Mutating a helical minibinder against an Enterobacter DUF5405 protein

The target is a DUF5405 domain-containing protein from Enterobacter, or possibly one domain of it: MKLNIEVGSKYVITGTKFDLVLSEKKTVTDEKSKNFGNEIVSRLGYFSTFDKLVKELCHKEILESEAQSLAELKTHIDDLSIELAEGVNDFLERAQ

The starting binder has 63 residues: SSINELKDALMKIYEEEGEEAFLKALEALKKAGEGKMAALLALIVYSDKNGVDAAIEFLKRFR

The site is mostly helical. Binder helix 3 lies against target Phe50, Leu84, Ala85 and Val88, while helix 4 reaches Phe91, Leu92 and Ala95. Helix 1 faces target Val54 and the charged pair Asp51 and Lys55. All structures and outcomes here are computed, with nothing measured in the lab. Each trial mutates the parent, the best binder so far, and is compared with it.

Trial 1, S47K, is predicted to bind far more weakly. Binder Ser47, on helix 3, only grazes target Phe50, and the lysine variant has no reliable docked position. A long, charged side chain probably fits poorly beside that ring.

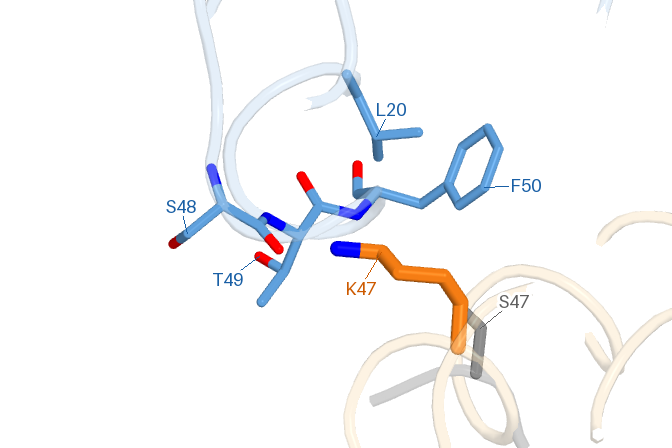
S47K laid onto the parent's pose near target Thr49 and Phe50, with the old side chain gray, the new one orange and target residues blue. Here and below, any dashes link polar atoms that lie close in one sampled model; the description keeps to bonds found in a majority of the models.

Trial 2 combines I3V, L40M, L43M and R63S and comes out far behind in the prediction. In the parent, Ile3 touches target Val54 and Ser81, Leu40 meets Leu84 and Ala85, Leu43 meets Phe50 and Val88, and Arg63 lies against Leu92 and Glu93. The variant docks uncertainly, and no single mutation can be blamed.

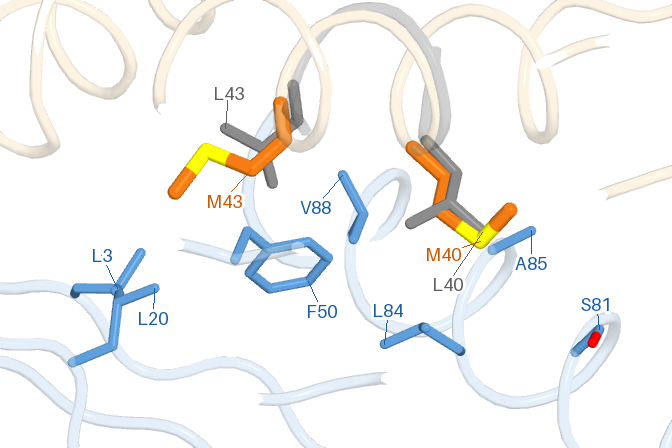
L40M and L43M near target Phe50, Leu84, Ala85 and Val88.

With K36E, L40G, L43F and S47D, trial 3 is predicted to bind much more weakly. All sit on helix 3, and no dependable complex emerges. Glycine removes the side chain covering target Leu84 and Ala85 and tends to loosen helices. That is one plausible cause, alongside added bulk by target Phe50 and charge reversal by Asn89.

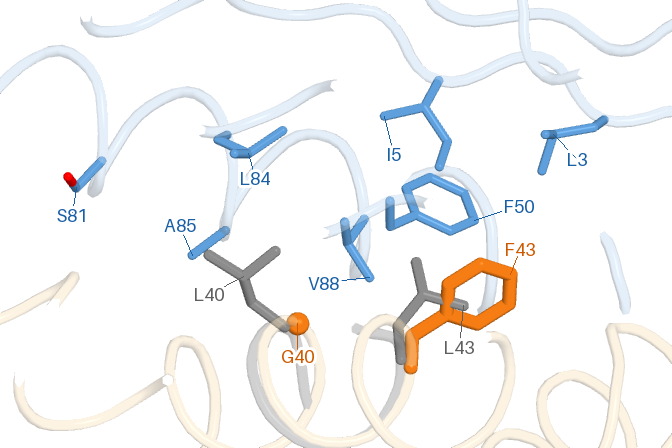
L43F and L40G laid onto the parent's pose near target Phe50, Leu84 and Val88.

Trial 4, V52I, comes out behind in the prediction. Binder Val52, on helix 4, rests against target Phe50. Isoleucine keeps that contact and also reaches target Met1, so the contacts do not explain the loss.

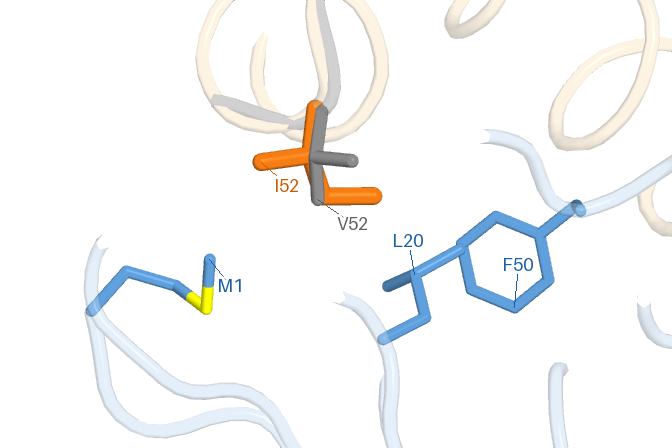
V52I beside target Met1, Leu20 and Phe50.

For I3E with L59F, trial 5 predicts far weaker binding. The variant cannot be placed with confidence. Glutamate brings charge where binder Ile3 meets target Val54, and phenylalanine adds bulk where binder Leu59 meets target Leu92. Either could spoil a nonpolar fit.

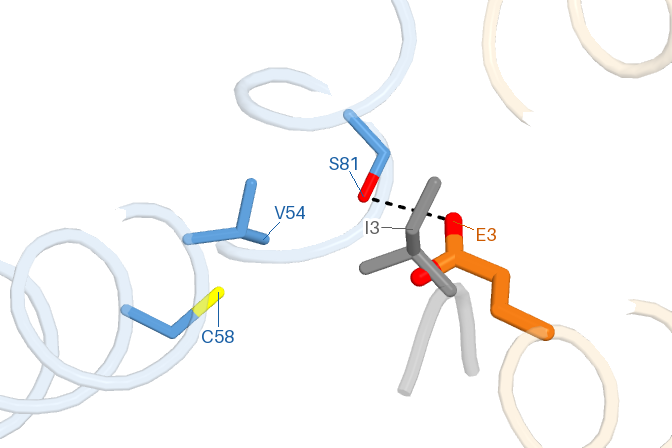
I3E near target Val54, Cys58 and Ser81.

Trial 6 pairs L40V with I44N and falls far behind in the prediction. Valine shortens the reach toward target Leu84 and Ala85, and asparagine puts a polar amide where binder Ile44 covers target Phe50 and Asp51. The docking becomes unreliable, perhaps because helix 3 offers less hydrophobic surface.

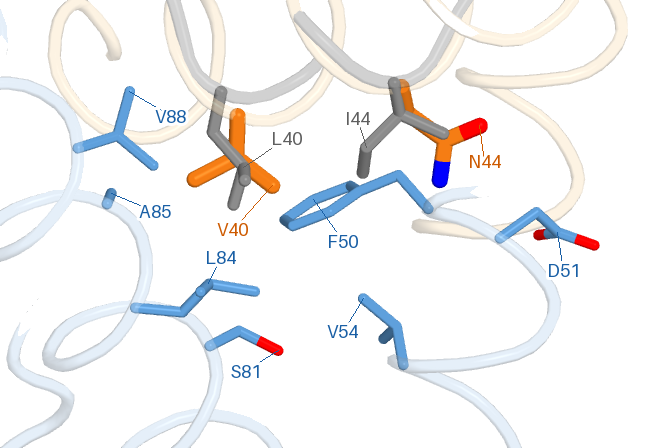
L40V and I44N facing target Phe50, Asp51, Leu84 and Ala85.

N4P, L6I, M37T and A54D, in trial 7, give a binder predicted to hold far more weakly. Binder Asn4 and Met37 only brush the target, and its Leu6 and Ala54 make no lasting contact, yet the complex becomes uncertain. These replacements generally suit helices less well, so the damage may be to the binder's fold.

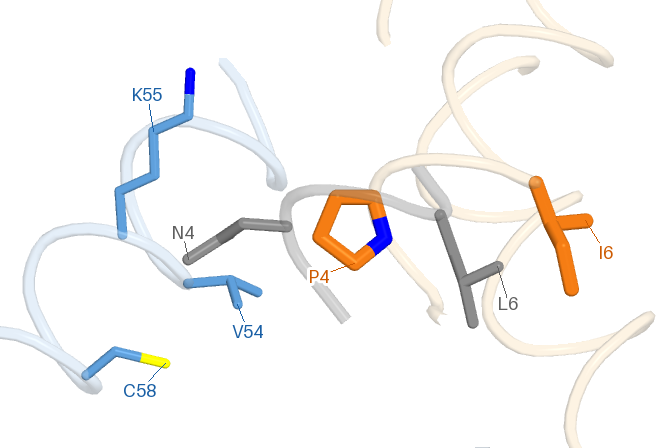
N4P and L6I, with target Val54, Lys55 and Cys58.

Trial 8 brings together K36R, L40F, I44T and V52I and comes out far behind in the prediction. No trustworthy pose results. V52I is already unfavorable alone; here it comes with a longer side chain by target Asn89, a bulky ring over Leu84 and Ala85, and less nonpolar cover for Phe50.

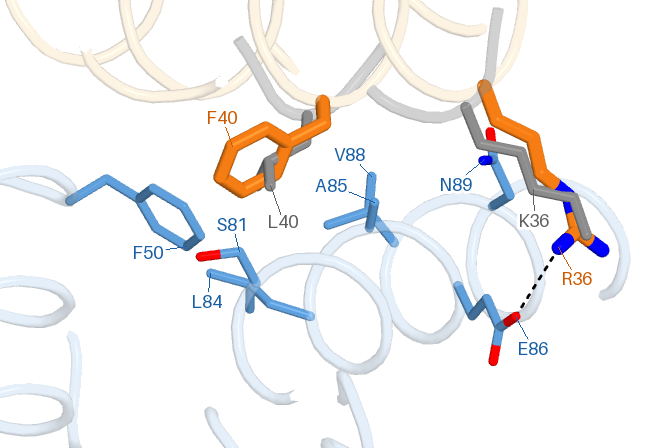
L40F and K36R near target Leu84, Ala85 and Asn89.

Trial 9, D8E, is predicted to bind more weakly. Binder Asp8, on helix 1, forms a salt bridge with target Lys55 despite lying near Asp51. Glutamate keeps the charge but loses the bridge, and binder Ile3 and Ile44 lose touch with target Val54 and Phe50, respectively. Side-chain length seems to matter here.

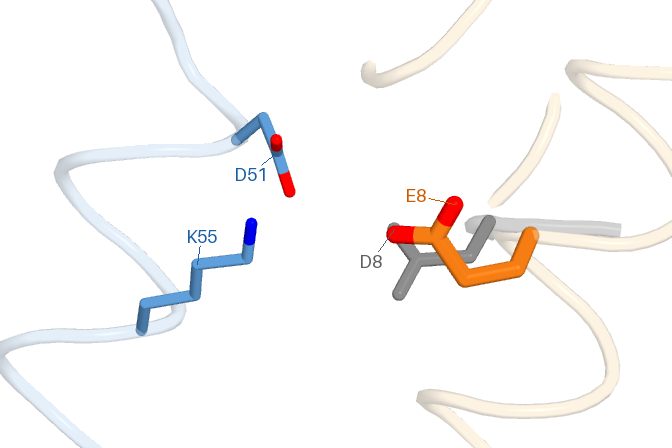
D8E with target Asp51 and Lys55.

Trial 10, K7Y with I44M, is predicted to bind far more tightly and becomes the parent. Binder Lys7 pairs with target Asp51 but sits close to the like charge of Lys55; tyrosine gives up both interactions while still lying against Asp51. Met44 keeps target Phe50 and trades Asp51 for Val54, plausibly a better partner for a flexible nonpolar chain. Binder Ser47 now presses on target Phe50, and binder Asp48 meets Thr49 and hydrogen-bonds to the Phe50 backbone, although binder Val52 loses Phe50. The credit belongs to the pair.

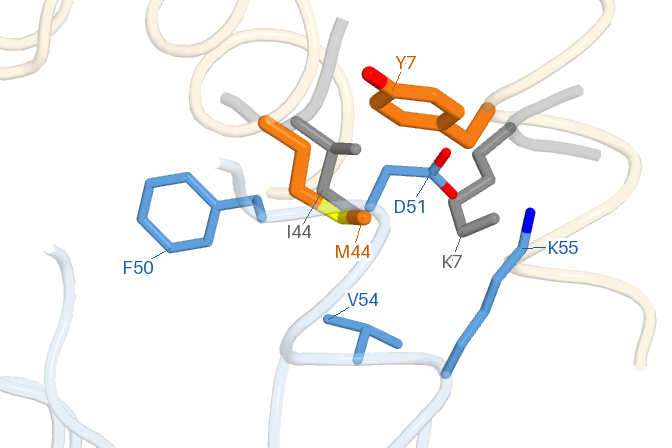
I44M and K7Y against target Phe50, Asp51, Val54 and Lys55.

In trial 11, L43M leaves the prediction about level and is not kept. Methionine touches target Phe50 and Val88 just as leucine does, so either nonpolar chain appears to serve.

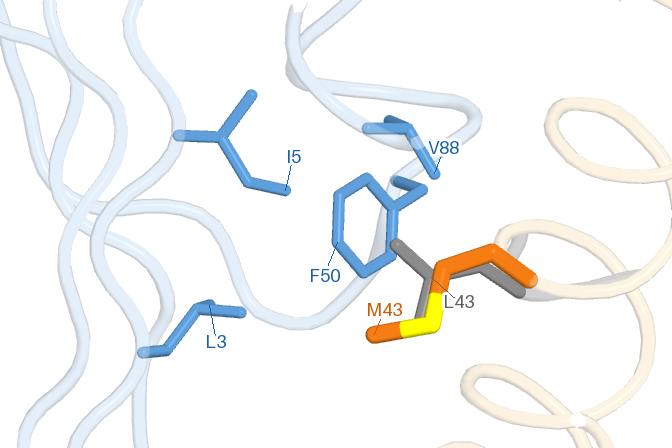
L43M beside target Phe50 and Val88.

Trial 12, L6E, comes out ahead in the prediction and is carried forward. Neither side chain at this helix 1 position has a lasting target contact, and binder Ile3 even loses target Ser81. The contacts leave the gain unexplained.

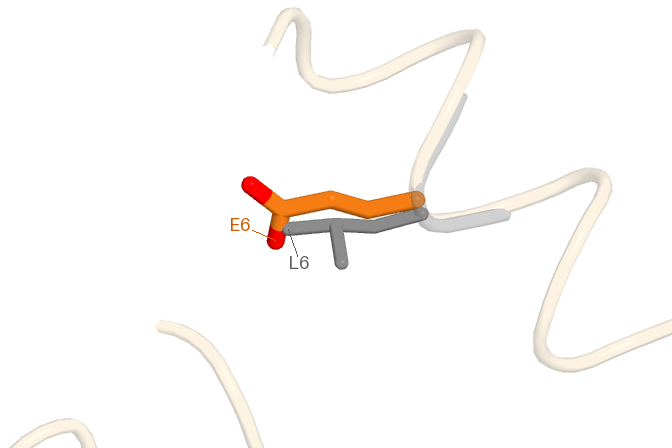
L6E, with no target residue close enough to draw.

With N4F, L43M, D53K and R63Q, trial 13 is predicted to bind more tightly, and all four enter the parent. Binder Asn4 only skims target Val54, Lys55 and Cys58, whereas Phe4 settles against them. Met43 keeps target Phe50 but not Val88, Lys53 loses a marginal touch on Met1, and Gln63 keeps Leu92 while dropping the hydrogen bond that arginine makes to Asn89 in the parent. Elsewhere, binder Tyr7 gains a hydrogen bond to target Asp51, and binder Ile3 and Met37 meet Ser81, while Ile3 leaves Val54 and Ser47 eases off Phe50. The new ring's packing is an attractive explanation, but no variant isolates it.

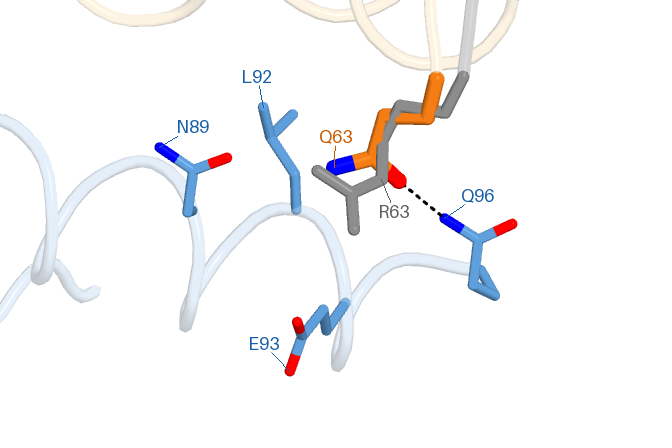
R63Q near target Asn89, Leu92 and Glu93.

Trial 14, D48S, makes no real difference to the prediction, so the parent stands. Binder Asp48, on helix 3, now lies against the like charge of target Asp51. Serine replaces that with a hydrogen bond, and the lack of gain suggests the repulsion costs little.

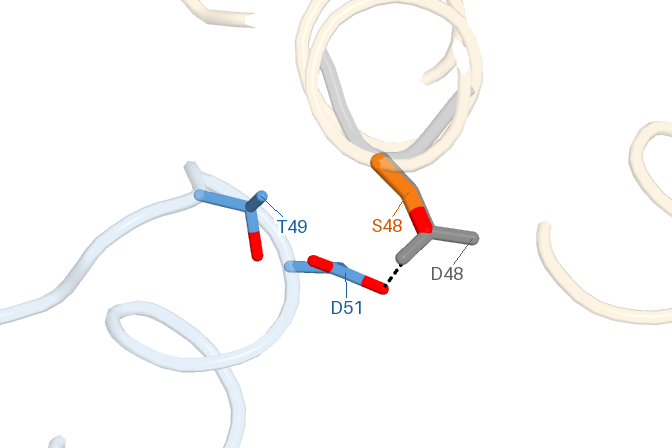
D48S beside target Thr49 and Asp51.

K36L with M44R puts trial 15 far behind in the prediction. Binder Lys36 lies against target Asn89 and hydrogen-bonds to it through the backbone, which leucine could in principle preserve. Arginine places a charge where Met44 covers target Phe50, Asp51 and Val54, and seems the likelier reason the docking turns unreliable, though neither is tested alone.

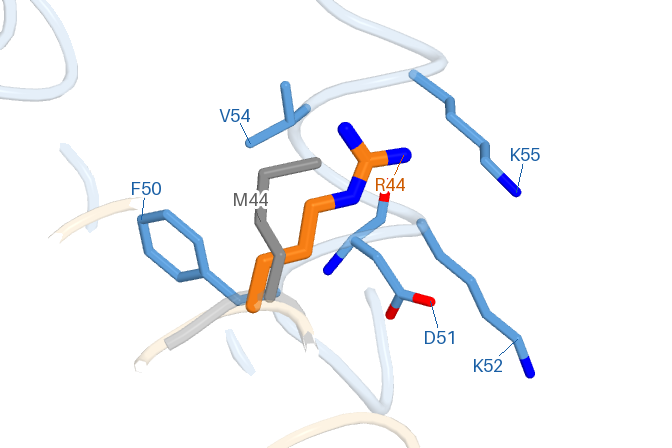
M44R laid onto the parent's pose near target Phe50, Asp51 and Val54.

Trial 16 makes F4Q, Y7W, A39D and D48L, and is predicted to bind much more weakly. It removes the ring over target Val54 and Cys58, changes both Tyr7 and Asp48 beside target Asp51, and adds charge near target Val88 and Leu92. With no convincing pose, these effects cannot be separated.

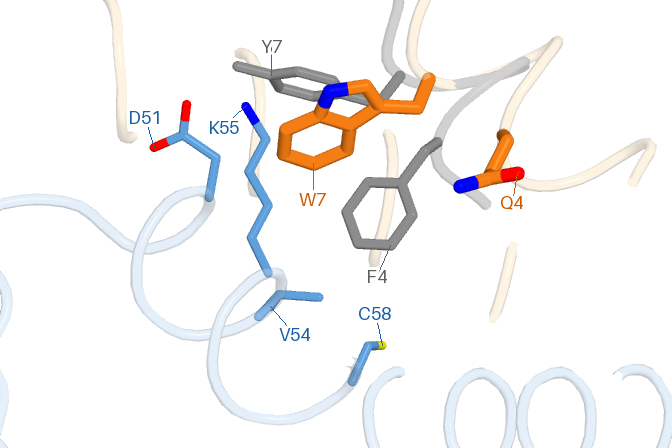
F4Q and Y7W laid onto the parent's pose near target Asp51, Val54, Lys55 and Cys58.

Trial 17, D48R with Q63F, roughly ties the parent in the prediction and is set aside. Binder Arg48 forms a salt bridge with target Asp51 but approaches the positive Lys52, while Phe63 only grazes target Leu92, which glutamine contacts well. Gains and losses may cancel.

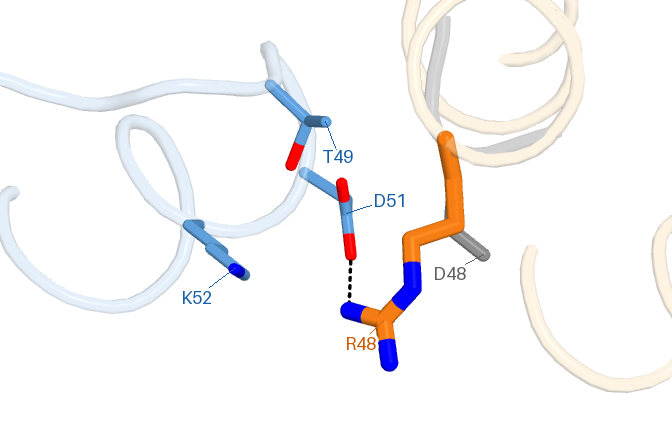
D48R among target Thr49, Asp51 and Lys52.

In trial 18, Y7D is predicted to bind about as well, and tyrosine stays. Aspartate swaps the hydrogen bond to target Asp51 for a salt bridge to Lys55, with Asp51 now a nearby like charge. Binder Ser47 and Val52 gain target Phe50 as Leu40 loses it, and binder Phe4 and Asp48 slip off Val54 and Asp51, respectively. The tyrosine ring appears dispensable in this parent.

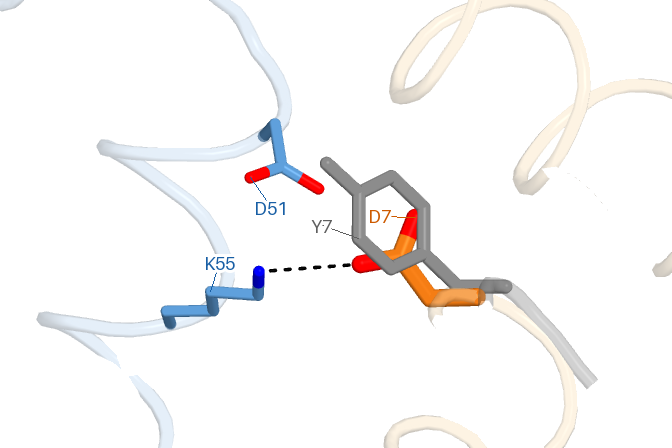
Y7D with target Asp51 and Lys55.

The best design is the one from trial 13, carrying N4F, L6E, K7Y, L43M, I44M, D53K and R63Q. Its modelled interface is confident, and it is predicted to bind far more tightly than the start: SSIFEEYDALMKIYEEEGEEAFLKALEALKKAGEGKMAALLAMMVYSDKNGVKAAIEFLKRFQ

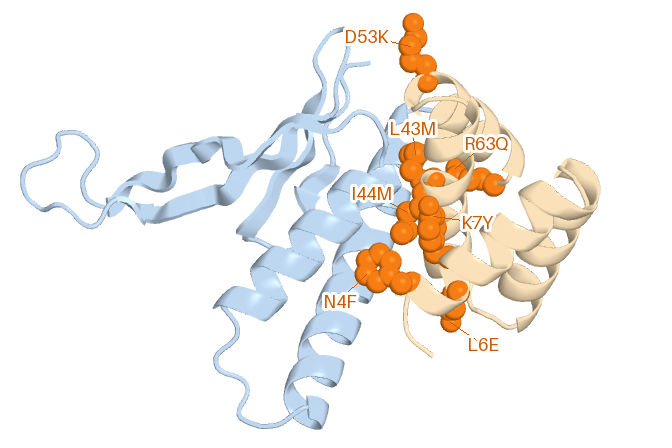
The final complex, with the target pale blue, the binder pale orange and side chains that differ from the start as orange spheres.

The predictions favor a nonpolar helix 3 face over target Phe50, Val54, Leu84 and Ala85, with leucine at binder position 40, leucine or methionine at 43, and methionine at 44. Every variant changing 40, or making 44 polar or charged, fares badly, though always with other mutations present. Around this core, the best design puts binder Phe4 on target Val54, Lys55 and Cys58, Lys36 on Asn89, and Ile56 and Leu59 on Phe91 and Leu92.

Near target Asp51 and Lys55 the predictions allow more choice: tyrosine or aspartate at binder position 7, and aspartate, serine or apparently arginine at 48, where new polar bonds bring no clear gain. Away from the interface, they prefer glutamate to leucine at 6. They argue against even modest lengthening of binder Asp8 or Val52, and strongly against replacing the small Ser47 with lysine.